# Redesigning a nanobody against a STAS domain-containing protein from Bacillota

The target is a STAS domain-containing protein from Bacillota, and the binder is a nanobody. Structures and changes in binding alike are computed here, not measured. Numbers count along each chain as shown, not by an antibody scheme.

Target sequence: MMKINVCNLDRFFQVVNSCEHPVKLVVSETSAEDLRGNVFVQNLLKDMQDGFTELNIETENSVDAMSLLRFMMEDGKNPEGCKDASLVTAA
Starting binder sequence, the first parent: QVQLVESGGGLVQAGGSLRLSCAASGFTSSIYRRAWYRQAPGKEREWVAAIMTATDNPKYADSVKGRFTISRDNAKNTVYLQMNSLKPEDTAVYYCYVRSFNRYWGQGTQVTVSA

Computed backbone of the complex, before any changes:
Amino acid sequence: MMKINVCNLDRFFQVVNSCEHPVKLVVSETSAEDLRGNVFVQNLLKDMQDGFTELNIETENSVDAMSLLRFMMEDGKNPEGCKDASLVTAA
Amino acid sequence: QVQLVESGGGLVQAGGSLRLSCAASGFTSSIYRRAWYRQAPGKEREWVAAIMTATDNPKYADSVKGRFTISRDNAKNTVYLQMNSLKPEDTAVYYCYVRSFNRYWGQGTQVTVSA
């Protein structure tokens, strides 16, 4: 399990969607769901974003894990991309 | 059968505190988001606070930041809204909300804040 802080969720989900193995978001102590192509969960996360978003991610594939870590290092170079969403989150 | 049960509403003087509770039961799919909304007489329902279960990252409407705190107890499948420094403007029916695949609303609990 890895904790990842994400500023650009759109770019993050592009990387996630390109992974060849499950990239699971831990939803609860007993539930984890593959984020790849999961438009519903991806949109919920974007709708609630206010600055960086901390996600608990499970991946069992080392290539996919490297892709996510590479994204995290590049995403951290532009913290101003973590705009205050300031929108209502009625979703 | 999905059920949401709010409790903790009532009458309180300005400057006082209340804690609302919302117990959820009967869900067979993941719960992604828990929230509180409120509706004052003659006004549209407005969002108050929310928490994503995956992130435990609470969010608040500007009008309640610093005064209200949303929290949850996973063992009881219950969310709370701790409301401090209450103002007459906070008078409303408060609804809990669950986002699963579908949207679910509680019956509402009245909060009345007198001057």

1. The first candidate carries the swaps R34M in CDR1, T55V in CDR2 and R99E in CDR3. In the parent, R34 has no steady contact with the target, T55 only brushes target T53, E54 and L55, and R99 lies against target F40 and L44. Introducing the three swaps into the binder is predicted to decrease its affinity for the target, so the parent stays. M34 still touches nothing steadily, V55 now rests on T53, and E99 keeps F40 but gives up L44. Binder A50 and N57 gain contact with M48, while R33 loses its hydrogen bond to the backbone of A91. That lost bond may explain part of the drop.

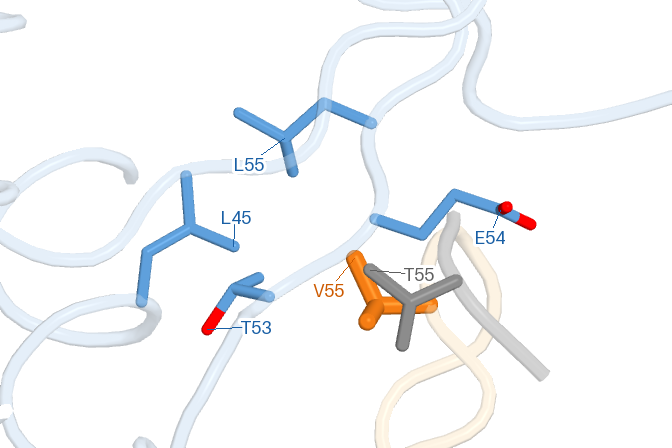
Close-up of T55V, with the old side chain in gray, the new one in orange and target residues L45, T53, E54 and L55 in blue. The close-ups each come from a single predicted structure, whose polar contacts are dashed; the text goes by what most predictions agree on, which may be fewer bonds.

2. Next come S30N and I31V in CDR1 with S100W in CDR3. S30 hydrogen-bonds to target E33, I31 sits loosely near V27, and S100 grazes F40. The variant is predicted to show far weaker binding than the parent, which is kept. The model finds no reliable placement for it, so there are no new contacts to read. Tryptophan is much larger than serine and may not fit at position 100, but the three swaps are not separated.

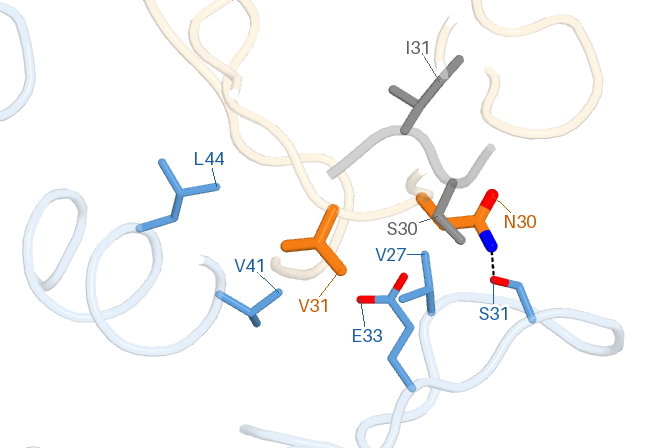
Close-up of S30N and I31V beside target residues V27, S31, E33, V41 and L44.

3. This candidate combines A50K, T55N and K59A in CDR2 with Y97T in CDR3. A50 lies near target M48, and T55 skims T53, E54 and L55. K59 forms a salt bridge with D50 and hydrogen-bonds to its backbone, while Y97 packs against A91 and hydrogen-bonds to its backbone. For the binder carrying these swaps, the association with the target is predicted to be strongly disfavored relative to the parent, which remains in place. No dependable pose emerges. Alanine cannot replace the charge of K59, a likely part of the loss, though any of the four swaps could contribute.

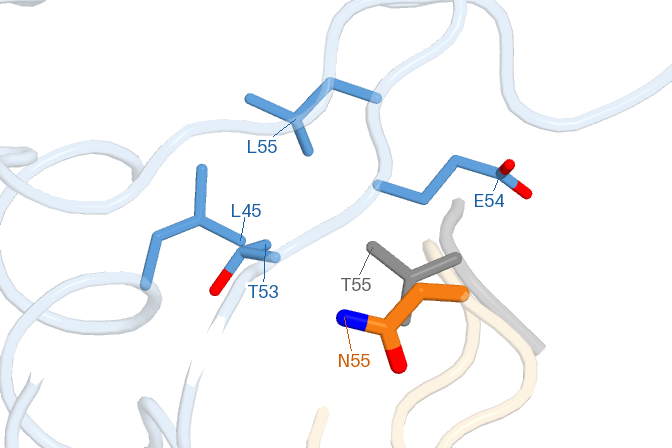
Close-up of T55N with target residues L45, T53, E54 and L55.

4. Two swaps are made here: M52L in CDR2 and R99K in CDR3. M52 packs on target L45 and M48, and R99 on F40 and L44. Introducing them is predicted to decrease affinity by a wide margin, and the parent does not change. The modelled complex is too uncertain to give contacts. Lysine keeps the positive charge of R99, so charge alone is probably not what arginine offers there, if R99K is the swap at fault.

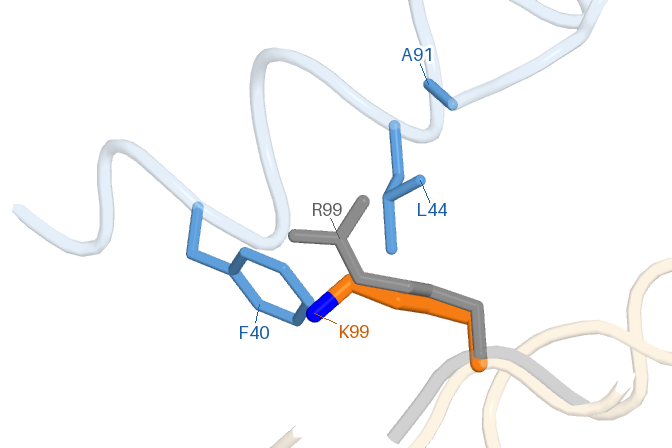
Close-up of R99K, laid onto the earlier design's pose, near target residues F40, L44 and A91.

5. M52L returns, now with R33K in CDR1, T53N in CDR2 and S100A in CDR3. R33 packs on target M48 and A91 and hydrogen-bonds to the backbone of A91. M52 covers L45 and M48, T53 sits near V27, and S100 sits near F40. The variant is predicted to show stronger binding than the parent, and all four swaps are carried forward. K33 now forms a salt bridge with D47, packs on M48 and hydrogen-bonds to the backbone of T89. L52 adds L44 to its contacts, and N53 and A100 change little. I31 settles against L25, V27 and E33, while Y32 loses its contacts with V27 and E33. The pairing of K33 with the oppositely charged D47 is a plausible contributor. Since M52L is tolerated here, it is unlikely to be the whole problem in candidate 4.

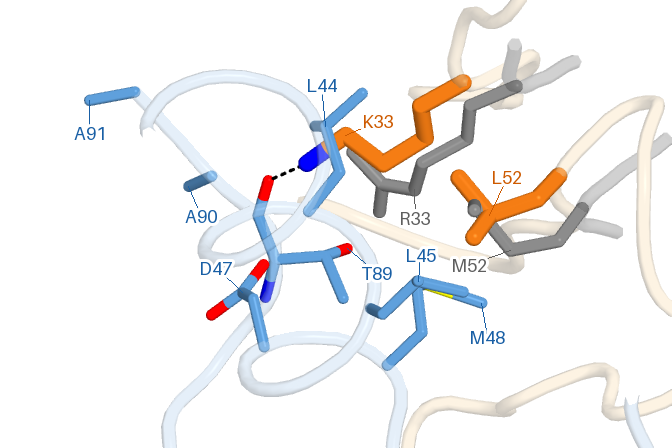
Close-up of R33K and M52L with target residues L44, L45, D47, M48, T89, A90 and A91.

6. On the new parent, I31F and K33R in CDR1 are joined by L52M in CDR2. I31 packs on target L25, V27, E33 and V41. K33 has the D47, M48 and T89 contacts just described, and L52 covers L44, L45 and M48. For the binder carrying these swaps, the association is predicted to be far less favorable than the parent's, so none is kept. The interface is not modelled with confidence. Arginine preserves the charge of K33 but is bulkier, so fit may matter more than charge there, although the swaps cannot be told apart.

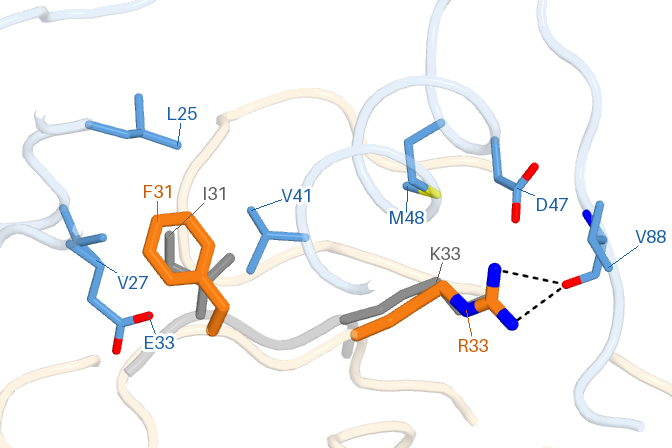
Close-up of I31F and K33R around target residues L25, V27, E33, V41, D47, M48 and V88.

7. Two neighbors in CDR2 change: T55I and D56P. T55 only skims target L45, E54 and L55, and D56 has no steady contact. Introducing the pair is predicted to increase the binder's affinity for the target, and both swaps join the parent. I55 now packs on M48 and P56 on E54. S30 also packs on E33, Y37 gains a hydrogen bond to the backbone of T89, and K59 gains one to the backbone of Q49, while I31 gives up L25. Extra greasy surface at position 55, facing M48, is a likely benefit, but the share owed to P56 is unknown.

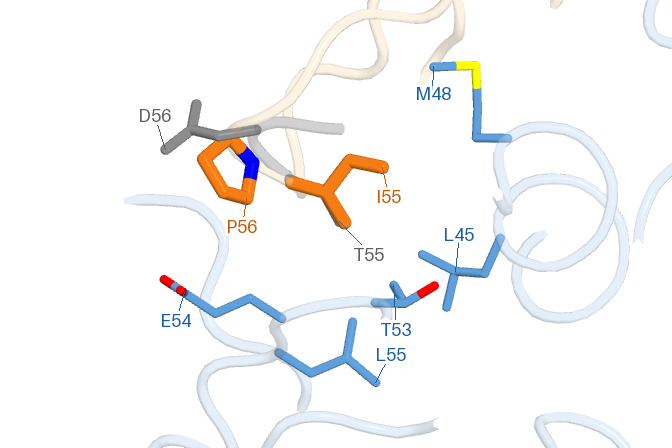
Close-up of T55I and D56P with target residues L45, M48, T53, E54 and L55.

8. A50P and I55L in CDR2 come with R99H in CDR3. A50 and I55 both pack on target M48, and R99 packs on F40. The variant is expected to show much weaker binding than the parent, which stands. Yet P50 keeps M48, L55 touches both L45 and M48, and H99 reaches F40 and L44. The losses lie elsewhere: K33 drops M48 and the backbone of T89, and Y37 also loses its T89 bond. Those missing hydrogen bonds may matter, but the contacts at the swapped positions do not explain the size of the fall.

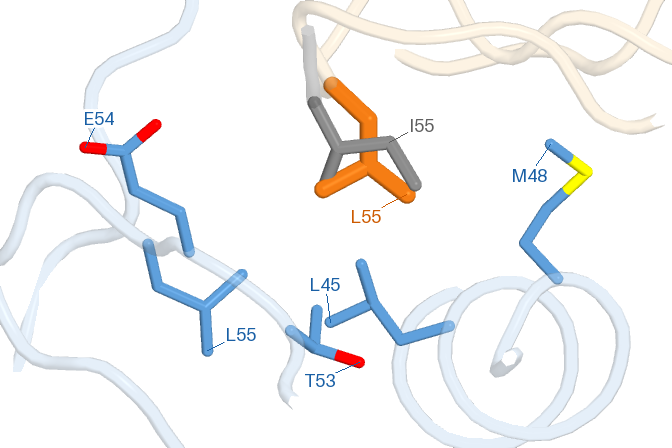
Close-up of I55L beside target residues L45, M48, T53, E54 and L55.

9. Here K33R in CDR1, I55V in CDR2 and R99E in CDR3 are combined. K33 packs on target M48 and hydrogen-bonds to the backbone of T89, I55 packs on M48, and R99 on F40. For this binder, the association with the target is predicted to be heavily disfavored relative to the parent, and no swap is retained. R33 touches L44 and M48 without the T89 bond, V55 only brushes its surroundings, and E99 trades F40 for L44. Y37 loses its contacts with T89 and A90, and K59 no longer packs on D50. Valine is smaller than isoleucine, which probably accounts for the lost M48 packing.

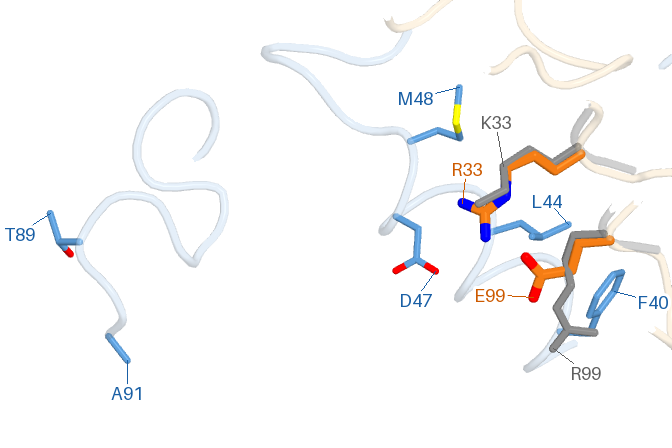
Close-up of K33R and R99E near target residues F40, L44, D47, M48, T89 and A91.

10. Four swaps make side chains smaller: S30A and Y32A in CDR1, A50G and I55V in CDR2. S30 hydrogen-bonds to and packs on target E33, Y32 sits loosely near L44, and A50 and I55 pack on M48. Introducing them is predicted to lower affinity severely, leaving the parent as it was. A30 and A32 make only loose contacts, G50 barely meets M48, and V55 moves to T53. K59 gains a salt bridge with D50 and N57 a hydrogen bond to the backbone of M48, but Y37 loses T89 and A90, and P56 loses E54. The removed bulk likely leaves the surfaces less well filled.

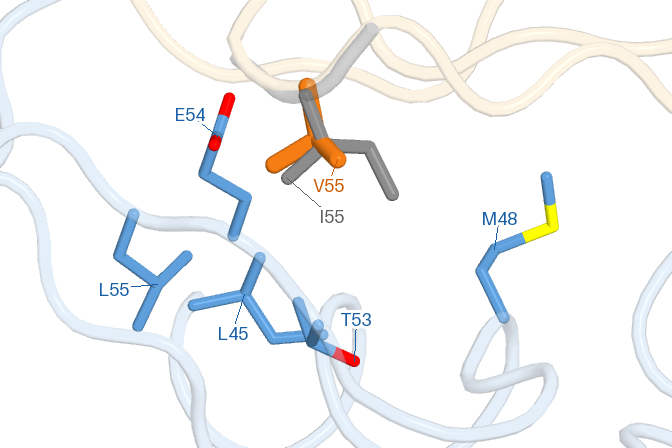
Close-up of I55V with target residues L45, M48, T53, E54 and L55.

11. I31F and Y32E in CDR1 are paired with I55V and P56G in CDR2. I31 packs on target V27, E33 and V41, Y32 sits near L44, I55 packs on M48, and P56 on E54. The variant is predicted to show weaker binding than the parent, which is retained. F31 covers L25, V41, L44 and L45, and its backbone hydrogen-bonds to E33. E32 stays loosely near L44, V55 shifts to L45, and G56 only grazes M48. W47 gains L87, while S30 stops packing on E33. Glycine has no side chain to replace proline's contact with E54, one possible cost among several.

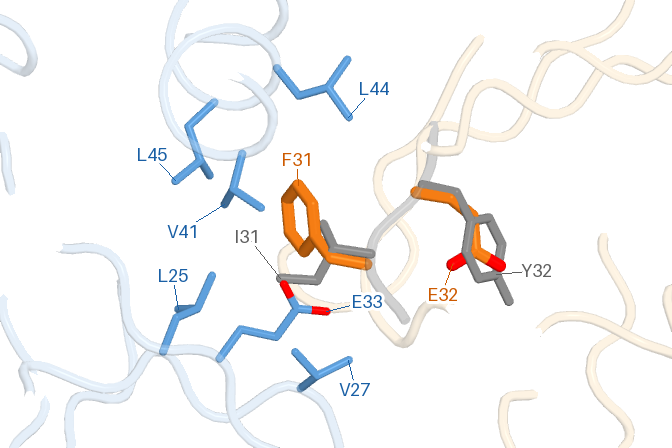
Close-up of I31F and Y32E with target residues L25, V27, E33, V41, L44 and L45.

12. This candidate takes S30H in CDR1, K59T in CDR2 and F101I in CDR3. S30 bonds to and packs on target E33. K59 hydrogen-bonds to the backbones of D47 and Q49 and packs on M48 and D50, and F101 sits near F40. For the binder carrying these swaps, the association is predicted to be far poorer than the parent's, and the parent holds. No trustworthy arrangement is found. Threonine lacks both the length and the charge of K59, which could be costly, though the other two swaps remain possible causes.

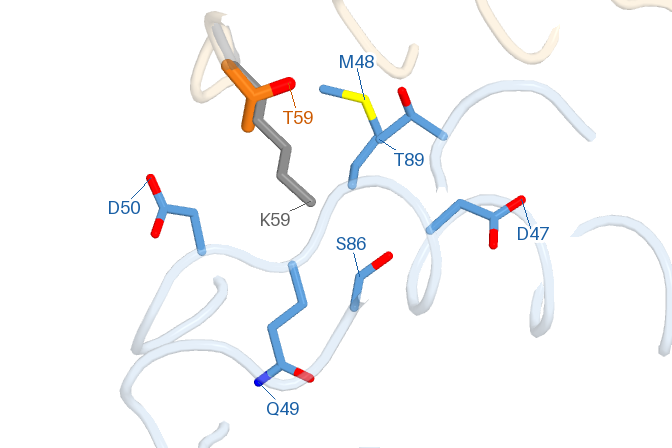
Close-up of K59T, laid onto the earlier design's pose, with target residues D47, M48, Q49, D50, S86 and T89.

13. Larger side chains arrive with S30Y in CDR1 and N53Y and P56R in CDR2. S30 bonds to and packs on target E33, N53 lies near V27, and P56 packs on E54. Introducing the trio is predicted to decrease affinity greatly, so the parent is unchanged. Again the modelled pose cannot be relied on. The added bulk may crowd the site, but which swap does the harm is not resolved.

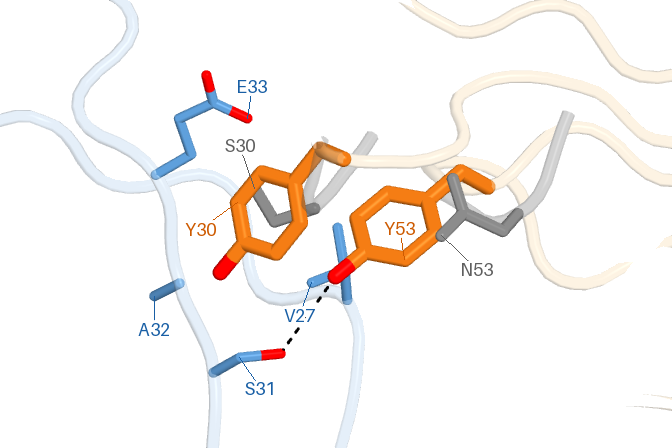
Close-up of S30Y and N53Y around target residues V27, S31, A32 and E33.

14. S30I in CDR1 joins I51T and N57K in CDR2. S30 again bonds to and packs on target E33, while I51 and N57 sit loosely near M48. The variant is expected to show stronger binding than the parent, and all three swaps are carried forward. K57 forms a salt bridge with D50 and hydrogen-bonds to its backbone. I30 touches V27, S31, A32 and E33 only lightly, T51 stays near M48, I31 regains L25, and K59 stops packing on D50. The opposite charges of K57 and D50 probably help, and they may outweigh the lost bond to E33.

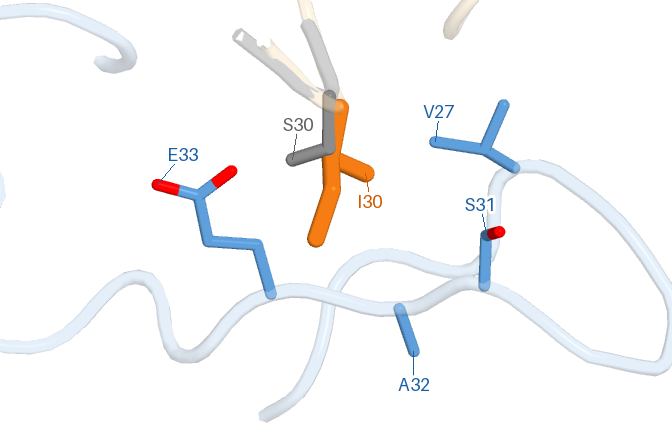
Close-up of S30I with target residues V27, S31, A32 and E33.

15. Now I31K in CDR1 is combined with K57R in CDR2. I31 packs on target L25, V27 and V41, and K57 has the salt bridge and backbone bond to D50. For this binder, the association with the target is predicted to be strongly disfavored relative to the parent, which carries on. The model does not commit to a binding pose. K57R preserves charge, whereas I31K puts a charge among greasy residues, so the latter is the likelier culprit, though not a proven one.

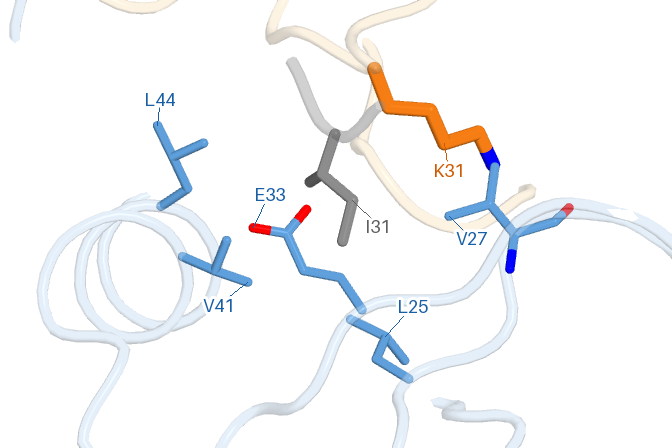
Close-up of I31K, laid onto the earlier design's pose, near target residues L25, V27, E33, V41 and L44.

16. R34M in CDR1 and L52M in CDR2 are tried together. R34 has no steady target contact, and L52 packs on target L44, L45 and M48. Introducing both is predicted to leave affinity about unchanged, and the parent is kept. M34 still makes no steady contact, and M52 covers the same three residues as L52. R99 gains L44, while K33 loses its salt bridge with D47. Leucine and methionine are both greasy and similar in size, which fits the result. The lost salt bridge has no visible net cost here.

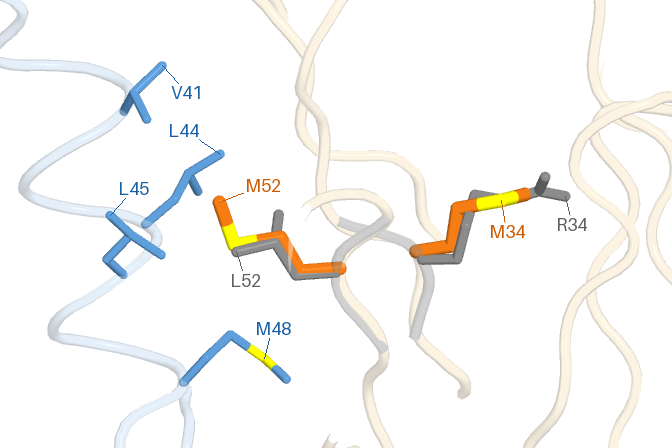
Close-up of L52M and R34M with target residues V41, L44, L45 and M48.

17. Y32K and K33R in CDR1 come with I55L in CDR2. Y32 sits near target L44. K33 forms a salt bridge with D47, packs on M48 and V88, and hydrogen-bonds to the backbone of T89, and I55 packs on M48. The variant is predicted to show far weaker binding than the parent, which stays. Its placement on the target is left unsettled. Y32K puts a charge near greasy L44, a possible cost, but K33R and I55L have also appeared in earlier losing candidates, so blame stays shared.

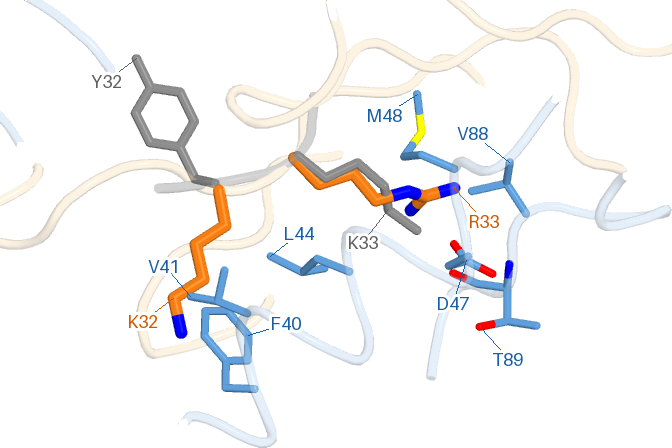
Close-up of K33R and Y32K, laid onto the earlier design's pose, with target residues F40, V41, L44, D47, M48, V88 and T89.

18. I31M in CDR1 is joined by A50W and L52V in CDR2. I31 packs on target L25, V27 and V41, A50 on M48 and V88, and L52 on L44, L45 and M48. For the binder carrying these swaps, the association is predicted to be much less favorable than the parent's, so the parent remains. The model gives no firm pose. Tryptophan is far larger than alanine and may not fit against M48 and V88, though the other swaps could also contribute.

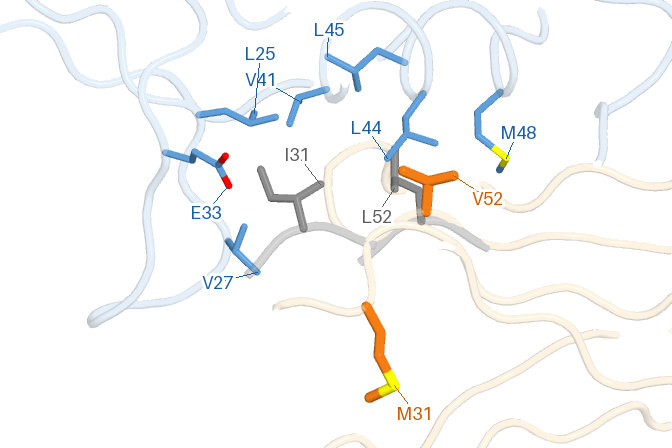
Close-up of I31M and L52V, laid onto the earlier design's pose, with target residues L25, V27, E33, V41, L44, L45 and M48.

The overall best is therefore the parent set by candidate 14, predicted to bind far more strongly than the starting binder.

Final binder sequence: QVQLVESGGGLVQAGGSLRLSCAASGFTSIIYKRAWYRQAPGKEREWVAATLNAIPKPKYADSVKGRFTISRDNAKNTVYLQMNSLKPEDTAVYYCYVRAFNRYWGQGTQVTVSA

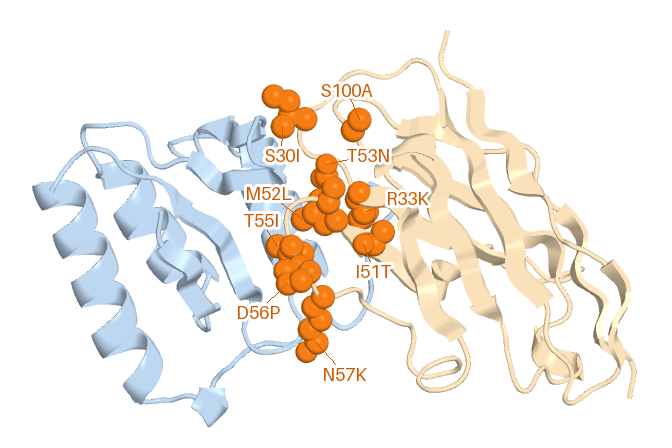
The whole final complex, with the target in pale blue, the binder in pale orange and the side chains that differ from the start as orange spheres.

What this target wants from a binder, as far as the predictions go, is a greasy center with positive charge around it. At position 31 they favor isoleucine against L25, V27 and V41; valine, phenylalanine, lysine and methionine all appear only in losing candidates. Position 52 wants a greasy side chain over L44, L45 and M48, with leucine and methionine seemingly interchangeable. Position 55 favors isoleucine against M48, and neither valine nor leucine has matched it in the combinations tried. Position 50 favors small alanine: glycine, proline, lysine and tryptophan all come with large predicted losses.

For charge, the predictions favor lysine at 33, 57 and 59, near D47, D50 and the neighboring backbone. The D47 salt bridge itself may matter less than the rest of what K33 does. In CDR3, R99 is best left alone, since glutamate, lysine and histidine all accompany losses, and Y97 deserves the same caution on thinner evidence. At position 30, isoleucine is the only replacement seen in a winning candidate, but K57 came with it. What to avoid is a charge at 31, extra bulk at 50, and the loss of lysine at 59. Most of these swaps were tested in groups, so single swaps on the final binder would be the clearest next check.